# A nanobody against Jiangella Htaa, side chain by side chain

The starting design is a nanobody that meets the Htaa protein of Jiangella with all three CDRs and part of its framework. All structures and binding outcomes here are computational predictions, not measurements.

Target sequence: MHTFPVIVEEWQFACCGEPFAVGDLVHWRLSLTEDDFSLPEAQVTVDVVSGEPIASEHHGDGALLTVQGGPAAGVTAFGPPRPAGVVVSLTGRFAEDHHELVPESVPLTAGRITRVREALVEYVRRDDALVPDPSTWQLRDVRGFTDRTDGPDEPPLFLVDLQRAEV

Starting nanobody: EVQLVESGGGLVQPGGSLRLSCAASGRISSLDAMSWVRQAPGKGLEWVATIVWSKAGMDYVDSVKGRFTISRDNAKKSLYLQMNSLRAEDTAVYYCAKSDYKKPGEFSRGQGTLVTVSS

Predicted starting complex, target first:
């Protein structure tokens, strides 16, 4: 099976967004960042080619990255700028955005959802901050996302496996 | 790297209200926590309130519970502190802070915004 993981942040859908479930075809705009959450199931290592940097207060610093091989070949994402036209290896994670944090010029990725997991983690106070304790990650397979309200038991994120869909 | 800019401070009478804002540039992870901390004249930093970026939890120091409300707007990368029923002891420079979940002893903060509660 040729799948790749995508993080779906709970806040993206809590206010606005369509429910999603295993079997659904989605068209998502993606980011690719080097943040790994100490959650290996979300991590990818991909070869990418970068376009020119995009500088904007609205979208932050970044560039269009195009994946060059593997299960995610041809996927486009907004990510850290790299020298334009050079193939580089990047270890990070994909995330969905529908709140214009990723520029609209980044093409949508079409994919079929093959698996959805809720990801829960406990927070502890360290110094004057709350931080997640990565030893407490719990992953639970679910059928999909349904409407939710904010609450202490809501997962901060979902891990969604996508199989690229050919147009 | 994230940059944080606080605003909304000023001079207010006891019992008054202020709303502080913090604008972030750069990426904030769902797992990160955002906090307000304050420093009264001649004192050390005091934690005031924290919200997890995902809205999974929030917490306040006892002295502000029921008077202050922390909130955020993820799409605008903004953090807020609504301060009601202000008291003289709330006088401080207020800082917005982001803790990197992978480096808990280190956090980013802005330059601060001064709140003065005085007659």
């Amino acid at each position: 099976m040729h799948t790749f993981p995508v993080i779906v942040e709970e806040w993206q859908f809590a206010c606005c967004g369509e429910p999603f479930a295993v079997g659904d075809l989605v068209h998502w705009r993606l980011s690719l960042t080097e943040d790994d959450f100490s959650l290996p199931e979300a991590q990818v290592t991909v070869d990418v080619v970068s376009g020119e940097p995009i500088a904007s207060e609205h979208h932050g610093d970044g560039a269009l990255l195009t994946v060059q091989g593997g299960p995610a070949a041809g996927v486009t994402a907004f990510g850290p700028p790299r020298p334009a036209g050079v193939v580089v290896s990047l270890t990070g994670r994909f995330a969905e955005d529908h709140h214009e944090l990723v520029p609209e010029s980044v093409p949508l990725t079409a994919g079929r959802i093959t698996r959805v997991r809720e990801a829960l983690v406990e927070y502890v106070r360290r110094d004057d901050a709350l931080v997640p304790d990565p030893s407490t990650w719990q992953l639970r397979d679910v059928r999909g996302f349904t409407d939710r309200t904010d609450g202490p038991d809501e997962p901060p994120l979902f891990l969604v496996d996508l199989q690229r869909a050919e147009v | 790297e994230v940059q944080l800019v606080e605003s909304g401070g000023g001079l207010v009478q006891p019992g008054g209200s202020l709303r502080l804002s913090c604008a972030a540039s750069g990426r904030i992870s769902s797992l990160d926590a955002m906090s307000w901390v304050r420093q009264a004249p001649g004192k050390g930093l005091e934690w005031v309130a924290t919200i997890v970026w995902s809205k999974a939890g929030m917490d306040y120091v006892d002295s502000v519970k029921g008077r202050f409300t922390i909130s955020r707007d993820n799409a605008k990368k903004s953090l807020y502190l609504q301060m009601n029923s202000l008291r003289a002891e709330d006088t401080a420079v207020y800082y917005c802070a982001k803790s990197d979940y992978k480096k808990p002893g280190e956090f980013s903060r802005g330059q601060g915004t001064l709140v003065t509660v005085s007659s």

Residues are numbered sequentially along each chain, not by an antibody scheme. In CDR1, Ser29 and Ser30 hydrogen-bond to the target's Asp35 and Glu9, while Leu31 rests against its Phe37, Trp137 and Pro156. CDR2 lies across target Tyr123 and Leu130, and binder Asp59 forms a salt bridge with target Arg125. From CDR3, Tyr101 reaches the target's Phe37 and Pro132, and Lys102 pairs with its Asp36. This is the first working design, and each mutant is built on and compared with the working design of the moment.

## CDR1 and the base of CDR3

The double mutant S29Q with L31N ranks worse. It cannot be placed reliably on the target, so there are no new contacts to inspect. A polar asparagine plausibly suits the aromatic surface under binder Leu31 poorly, but lengthening Ser29 could also disturb its hydrogen bond, and the two effects cannot be separated.

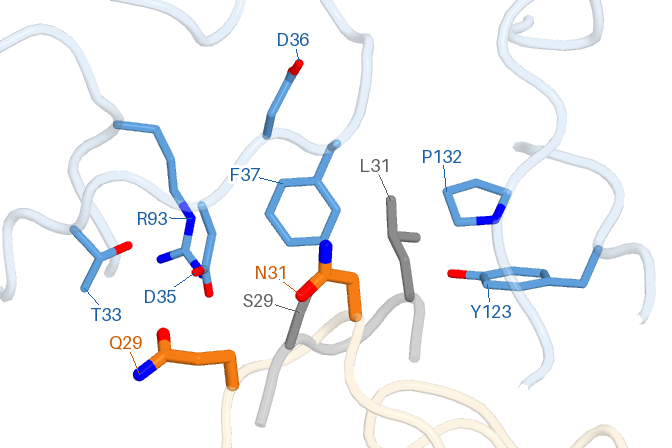
L31N and S29Q near target Asp35, Phe37 and Pro132, with old side chains in gray, new ones in orange and target residues in blue. Dashes in these pictures mark polar contacts in a single prediction; the discussion ignores those that don't recur across predictions.

With L31Y alone, predicted binding is reduced. Again the model gives no trustworthy placement. Tyrosine might seem a natural partner for target Phe37 and Trp137, but the result suggests that this site prefers a nonpolar side chain of leucine's size and shape.

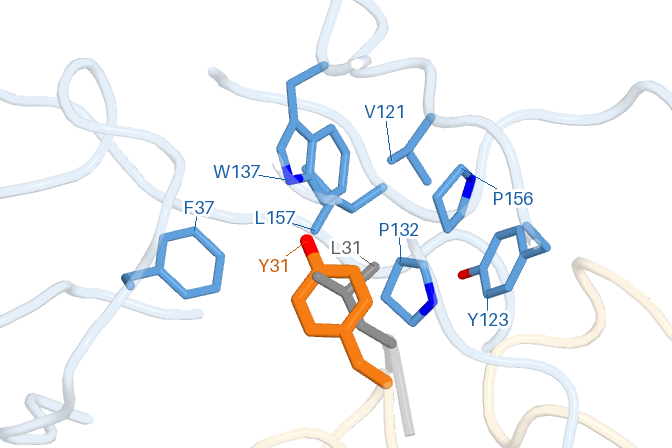
L31Y among target Phe37, Trp137 and Pro156.

S30T together with S99Y is favored by the calculation. Binder Thr30 lacks serine's hydrogen bond to target Glu9 in this model, but stays against that residue and also reaches Leu157. In CDR3, Ser99 only grazes target residues 129 to 131, whereas Tyr99 lies against Asp128 and Ala129 and hydrogen-bonds to the aspartate. Both larger side chains may fill unused space, though neither can take the credit alone. Both enter the working design.

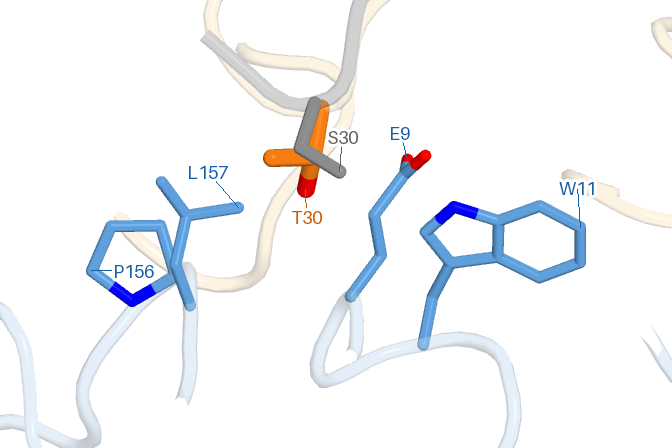
S30T beside target Glu9, Trp11 and Leu157.

## Facing the target's Arg125 to Leu130 segment

Computed binding goes down with D59N in CDR2. Asparagine has nearly the shape of aspartate but no charge, and the salt bridge to target Arg125 gives way to a glancing contact with Leu130. Losing aspartate's particular pairing with that arginine is the likely cost.

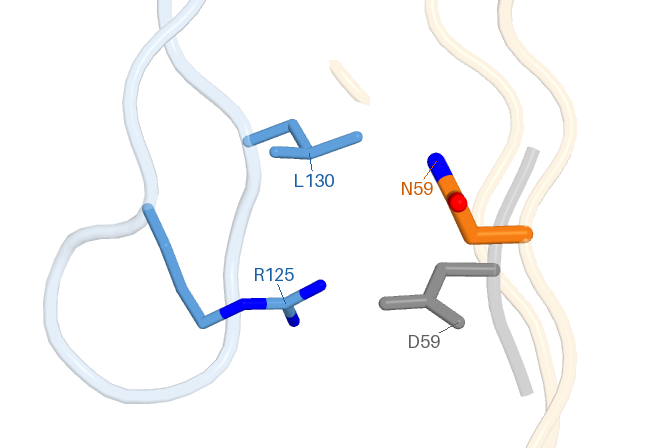
D59N with target Arg125 and Leu130.

The S35R mutant, at the end of CDR1, ranks worse. Arginine keeps serine's hydrogen bond to the backbone of target Asp128 and adds contact with Asp128 and Ala129. However, binder Ala33 and Thr50 both lose touch with target Ala129, so the long side chain may gain its place by displacing its neighbours.

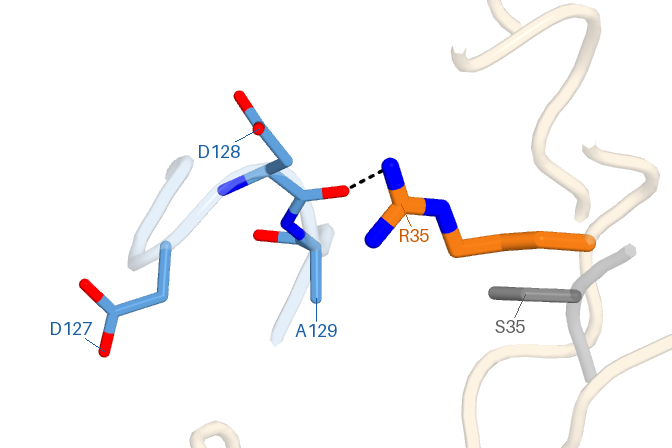
S35R next to target Asp127, Asp128 and Ala129.

## Around the CDR loops

Combining R27L with P104L reduces predicted binding. Leu27 in CDR1 leans on target His59 just as the arginine does, and Leu104 in CDR3 reaches target Val131, where the working design's proline has no lasting partner. Meanwhile, binder Ala33, Ser35 and Thr50 lose contacts with target Asp128 and Ala129. Removing a positive charge near an acidic surface could matter, as could losing proline's rigidity.

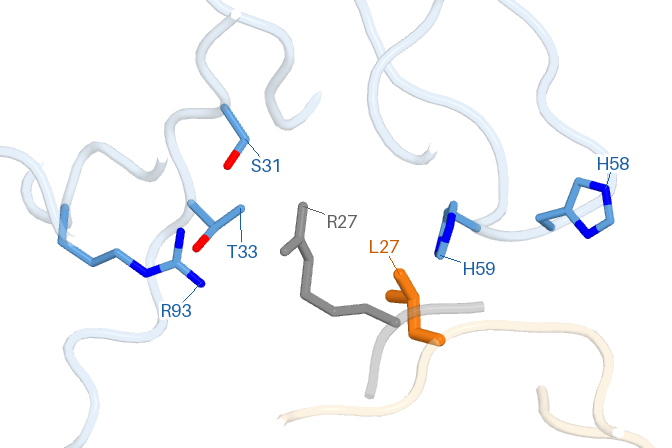
R27L near target Thr33, His59 and Arg93.

G26I leaves predicted binding essentially unchanged. Binder Gly26 makes a main-chain hydrogen bond with the backbone of target His58, while isoleucine merely brushes the target's Gly60. Contacts elsewhere are both gained and lost, and may roughly cancel. The working design keeps its glycine.

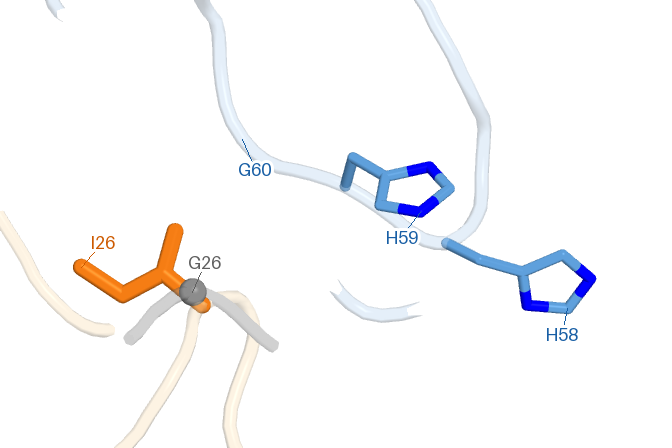
G26I alongside target His58, His59 and Gly60.

The pair S54T and P104Y is disfavored by the calculation. In CDR2, Ser54 sits against target Pro156, but Thr54 only skims Glu154. In CDR3, Tyr104 finds a contact with target Arg126 that proline lacks. The whole nanobody shifts, with Thr30 leaving target Leu157 and Ser35 losing its bond to target Asp128. Either substitution could drive that movement.

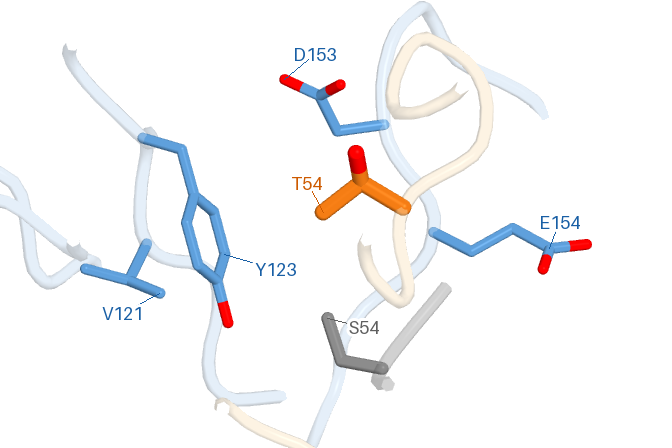
S54T near target Tyr123 and Glu154, with the old binder superimposed on the new pose.

Back in CDR1, I28E ranks worse. Neither side chain holds a consistent contact with the target, so direct contacts do not explain the result. Several interactions rearrange elsewhere, which could mean that isoleucine helps to shape the loop.

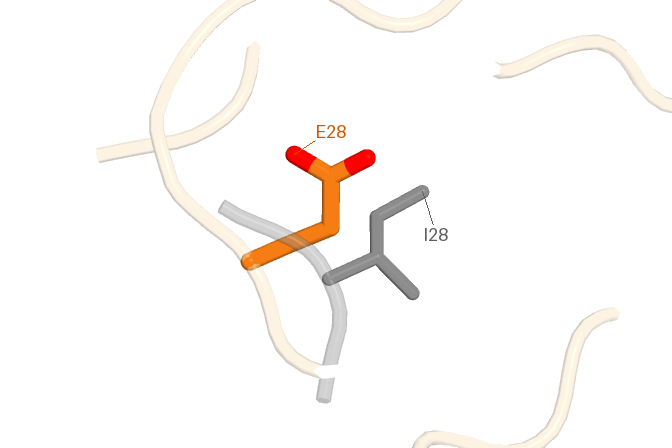
I28E with the old binder superimposed on the new pose and no target residue near enough to draw.

When R27F is paired with T30S, computed binding goes down. Phe27 gives up arginine's contact with target His59 and makes only a faint one with Asp35. Binder Ser30 recovers its hydrogen bond to target Glu9 but loses threonine's packing against Glu9 and Leu157. This fits a benefit from a larger residue at position 30, although the loss of Arg27 could equally be responsible.

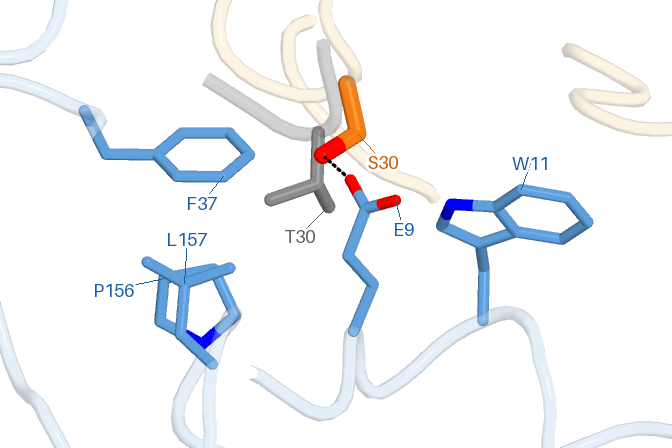
T30S with target Glu9, Phe37 and Leu157.

Y101E in CDR3 is disfavored by the calculation. The tyrosine lies against target Phe37 and Pro132 and hydrogen-bonds to the Phe37 backbone, while glutamate finds no stable partner. The missing ring is probably costly, and a negative charge near target Asp35 and Asp36 may add to the penalty.

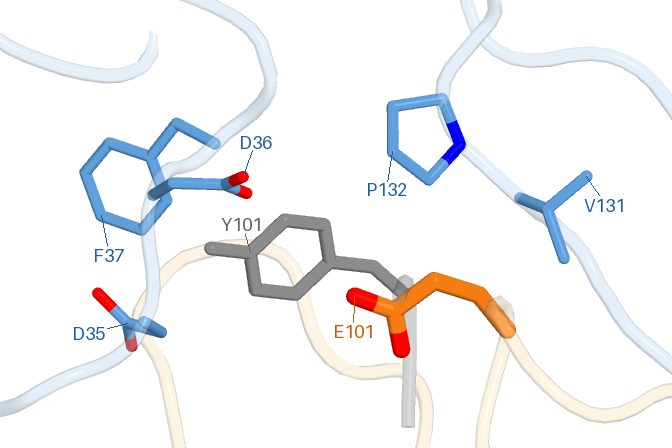
Y101E beside target Asp35, Asp36, Phe37 and Pro132.

## CDR2 and the surface around target Glu9

The A56P mutant ranks better. Proline itself makes less contact, trading alanine's seat on target Tyr123 for a light touch on Glu154. Its neighbour, binder Lys55, leaves target Glu10 and settles against Tyr123 and Pro156, while framework Lys77 reaches target Leu101. Proline restricts the backbone, so the benefit may come from holding the CDR2 turn in a useful shape. Pro56 joins Thr30 and Tyr99 in the working design.

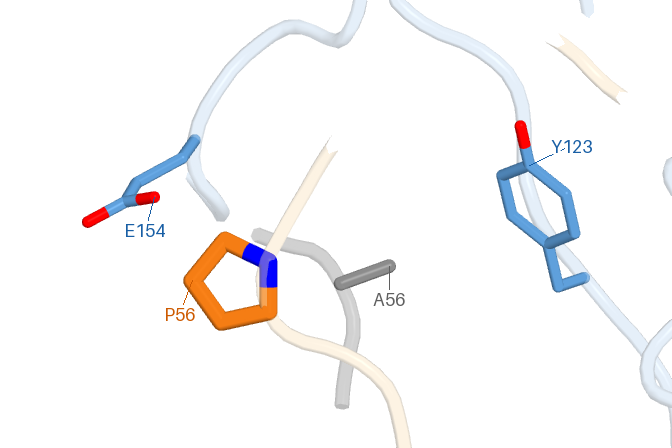
A56P near target Tyr123 and Glu154.

With D59L, predicted binding is reduced. Leucine lies against target Arg125 and Leu130 but cannot form the salt bridge. New hydrogen bonds appear elsewhere, while binder Ala33 and Thr50 lose target Ala129. Nonpolar contact appears to be a poor replacement for what aspartate provides.

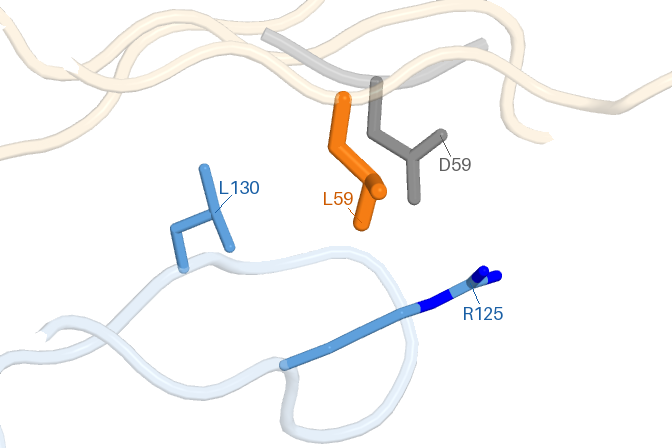
D59L beside target Arg125 and Leu130.

With T30E in CDR1, computed binding goes up. In the current working design, Thr30 hydrogen-bonds to target Glu9 and lies against Glu9, Phe37 and Leu157. Glutamate loses the hydrogen bond, keeps the packing and extends to a salt bridge with target Arg93. It also comes close to the target's negatively charged Glu9 and Asp35, but the new ion pair apparently outweighs that repulsion. Glu30 is carried forward.

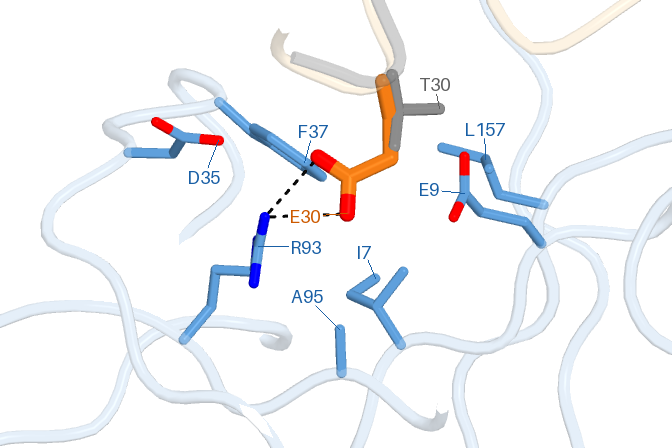
T30E among target Glu9, Asp35, Phe37, Arg93 and Leu157.

The D59E substitution ranks worse. Glutamate preserves the salt bridge to target Arg125 and adds contact with Leu130, while binder Ala33 moves from target Ala129 to Leu130. These contacts show no obvious defect. Taken with asparagine and leucine, the result suggests that the position needs both the charge and the short reach of aspartate.

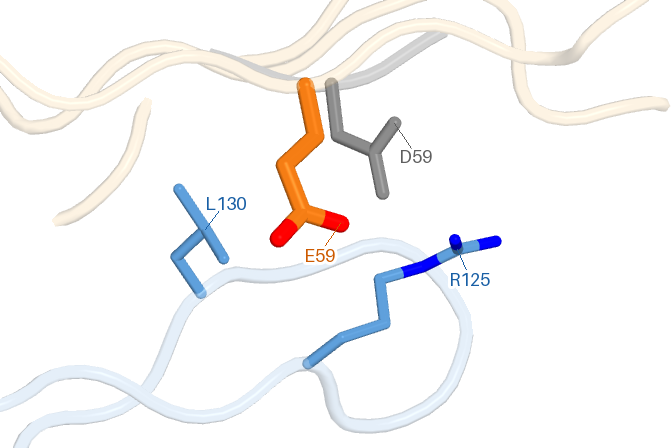
D59E next to target Arg125 and Leu130.

## The interface as a whole

The best design carries S30E, A56P and S99Y relative to the start. It ranks far better than the starting nanobody, and its interface is predicted with moderate confidence.

Final nanobody: EVQLVESGGGLVQPGGSLRLSCAASGRISELDAMSWVRQAPGKGLEWVATIVWSKPGMDYVDSVKGRFTISRDNAKKSLYLQMNSLRAEDTAVYYCAKYDYKKPGEFSRGQGTLVTVSS

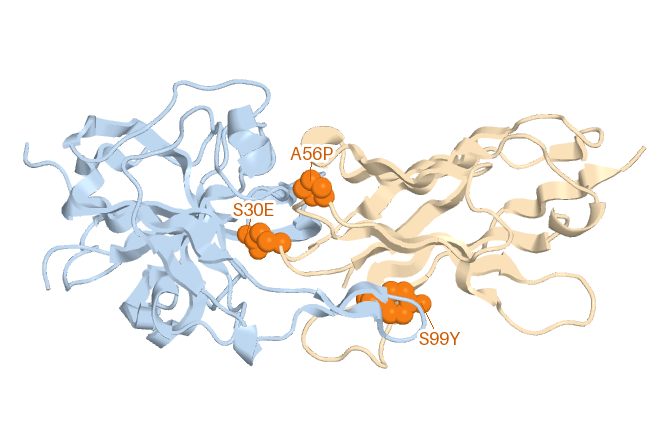
The final complex, with the target in pale blue, the binder in pale orange and the side chains from S30E, A56P and S99Y as orange spheres.

The predictions favor a binder that covers the nonpolar patch around target Phe37 and Pro132 with leucine at position 31 and tyrosine at 101. Charges need the appropriate reach: a glutamate at binder position 30 for target Arg93, and the shorter aspartate at 59 for target Arg125. Against target Asp128 and Ala129, the preferred arrangement is a small serine at 35 and a tyrosine at 99, although that tyrosine is never tested alone. Proline at 56 and isoleucine at 28 seem to contribute through loop shape.

The calculations argue against tyrosine at binder position 31, arginine at 35, glutamate at 28 or 101, and even close relatives of Asp59. Replacing Arg27 or Pro104 is also disfavored, though only double mutants speak to that. An extra local contact is no guarantee of better predicted binding on this target, so each substitution should also be judged by what happens to the contacts around it.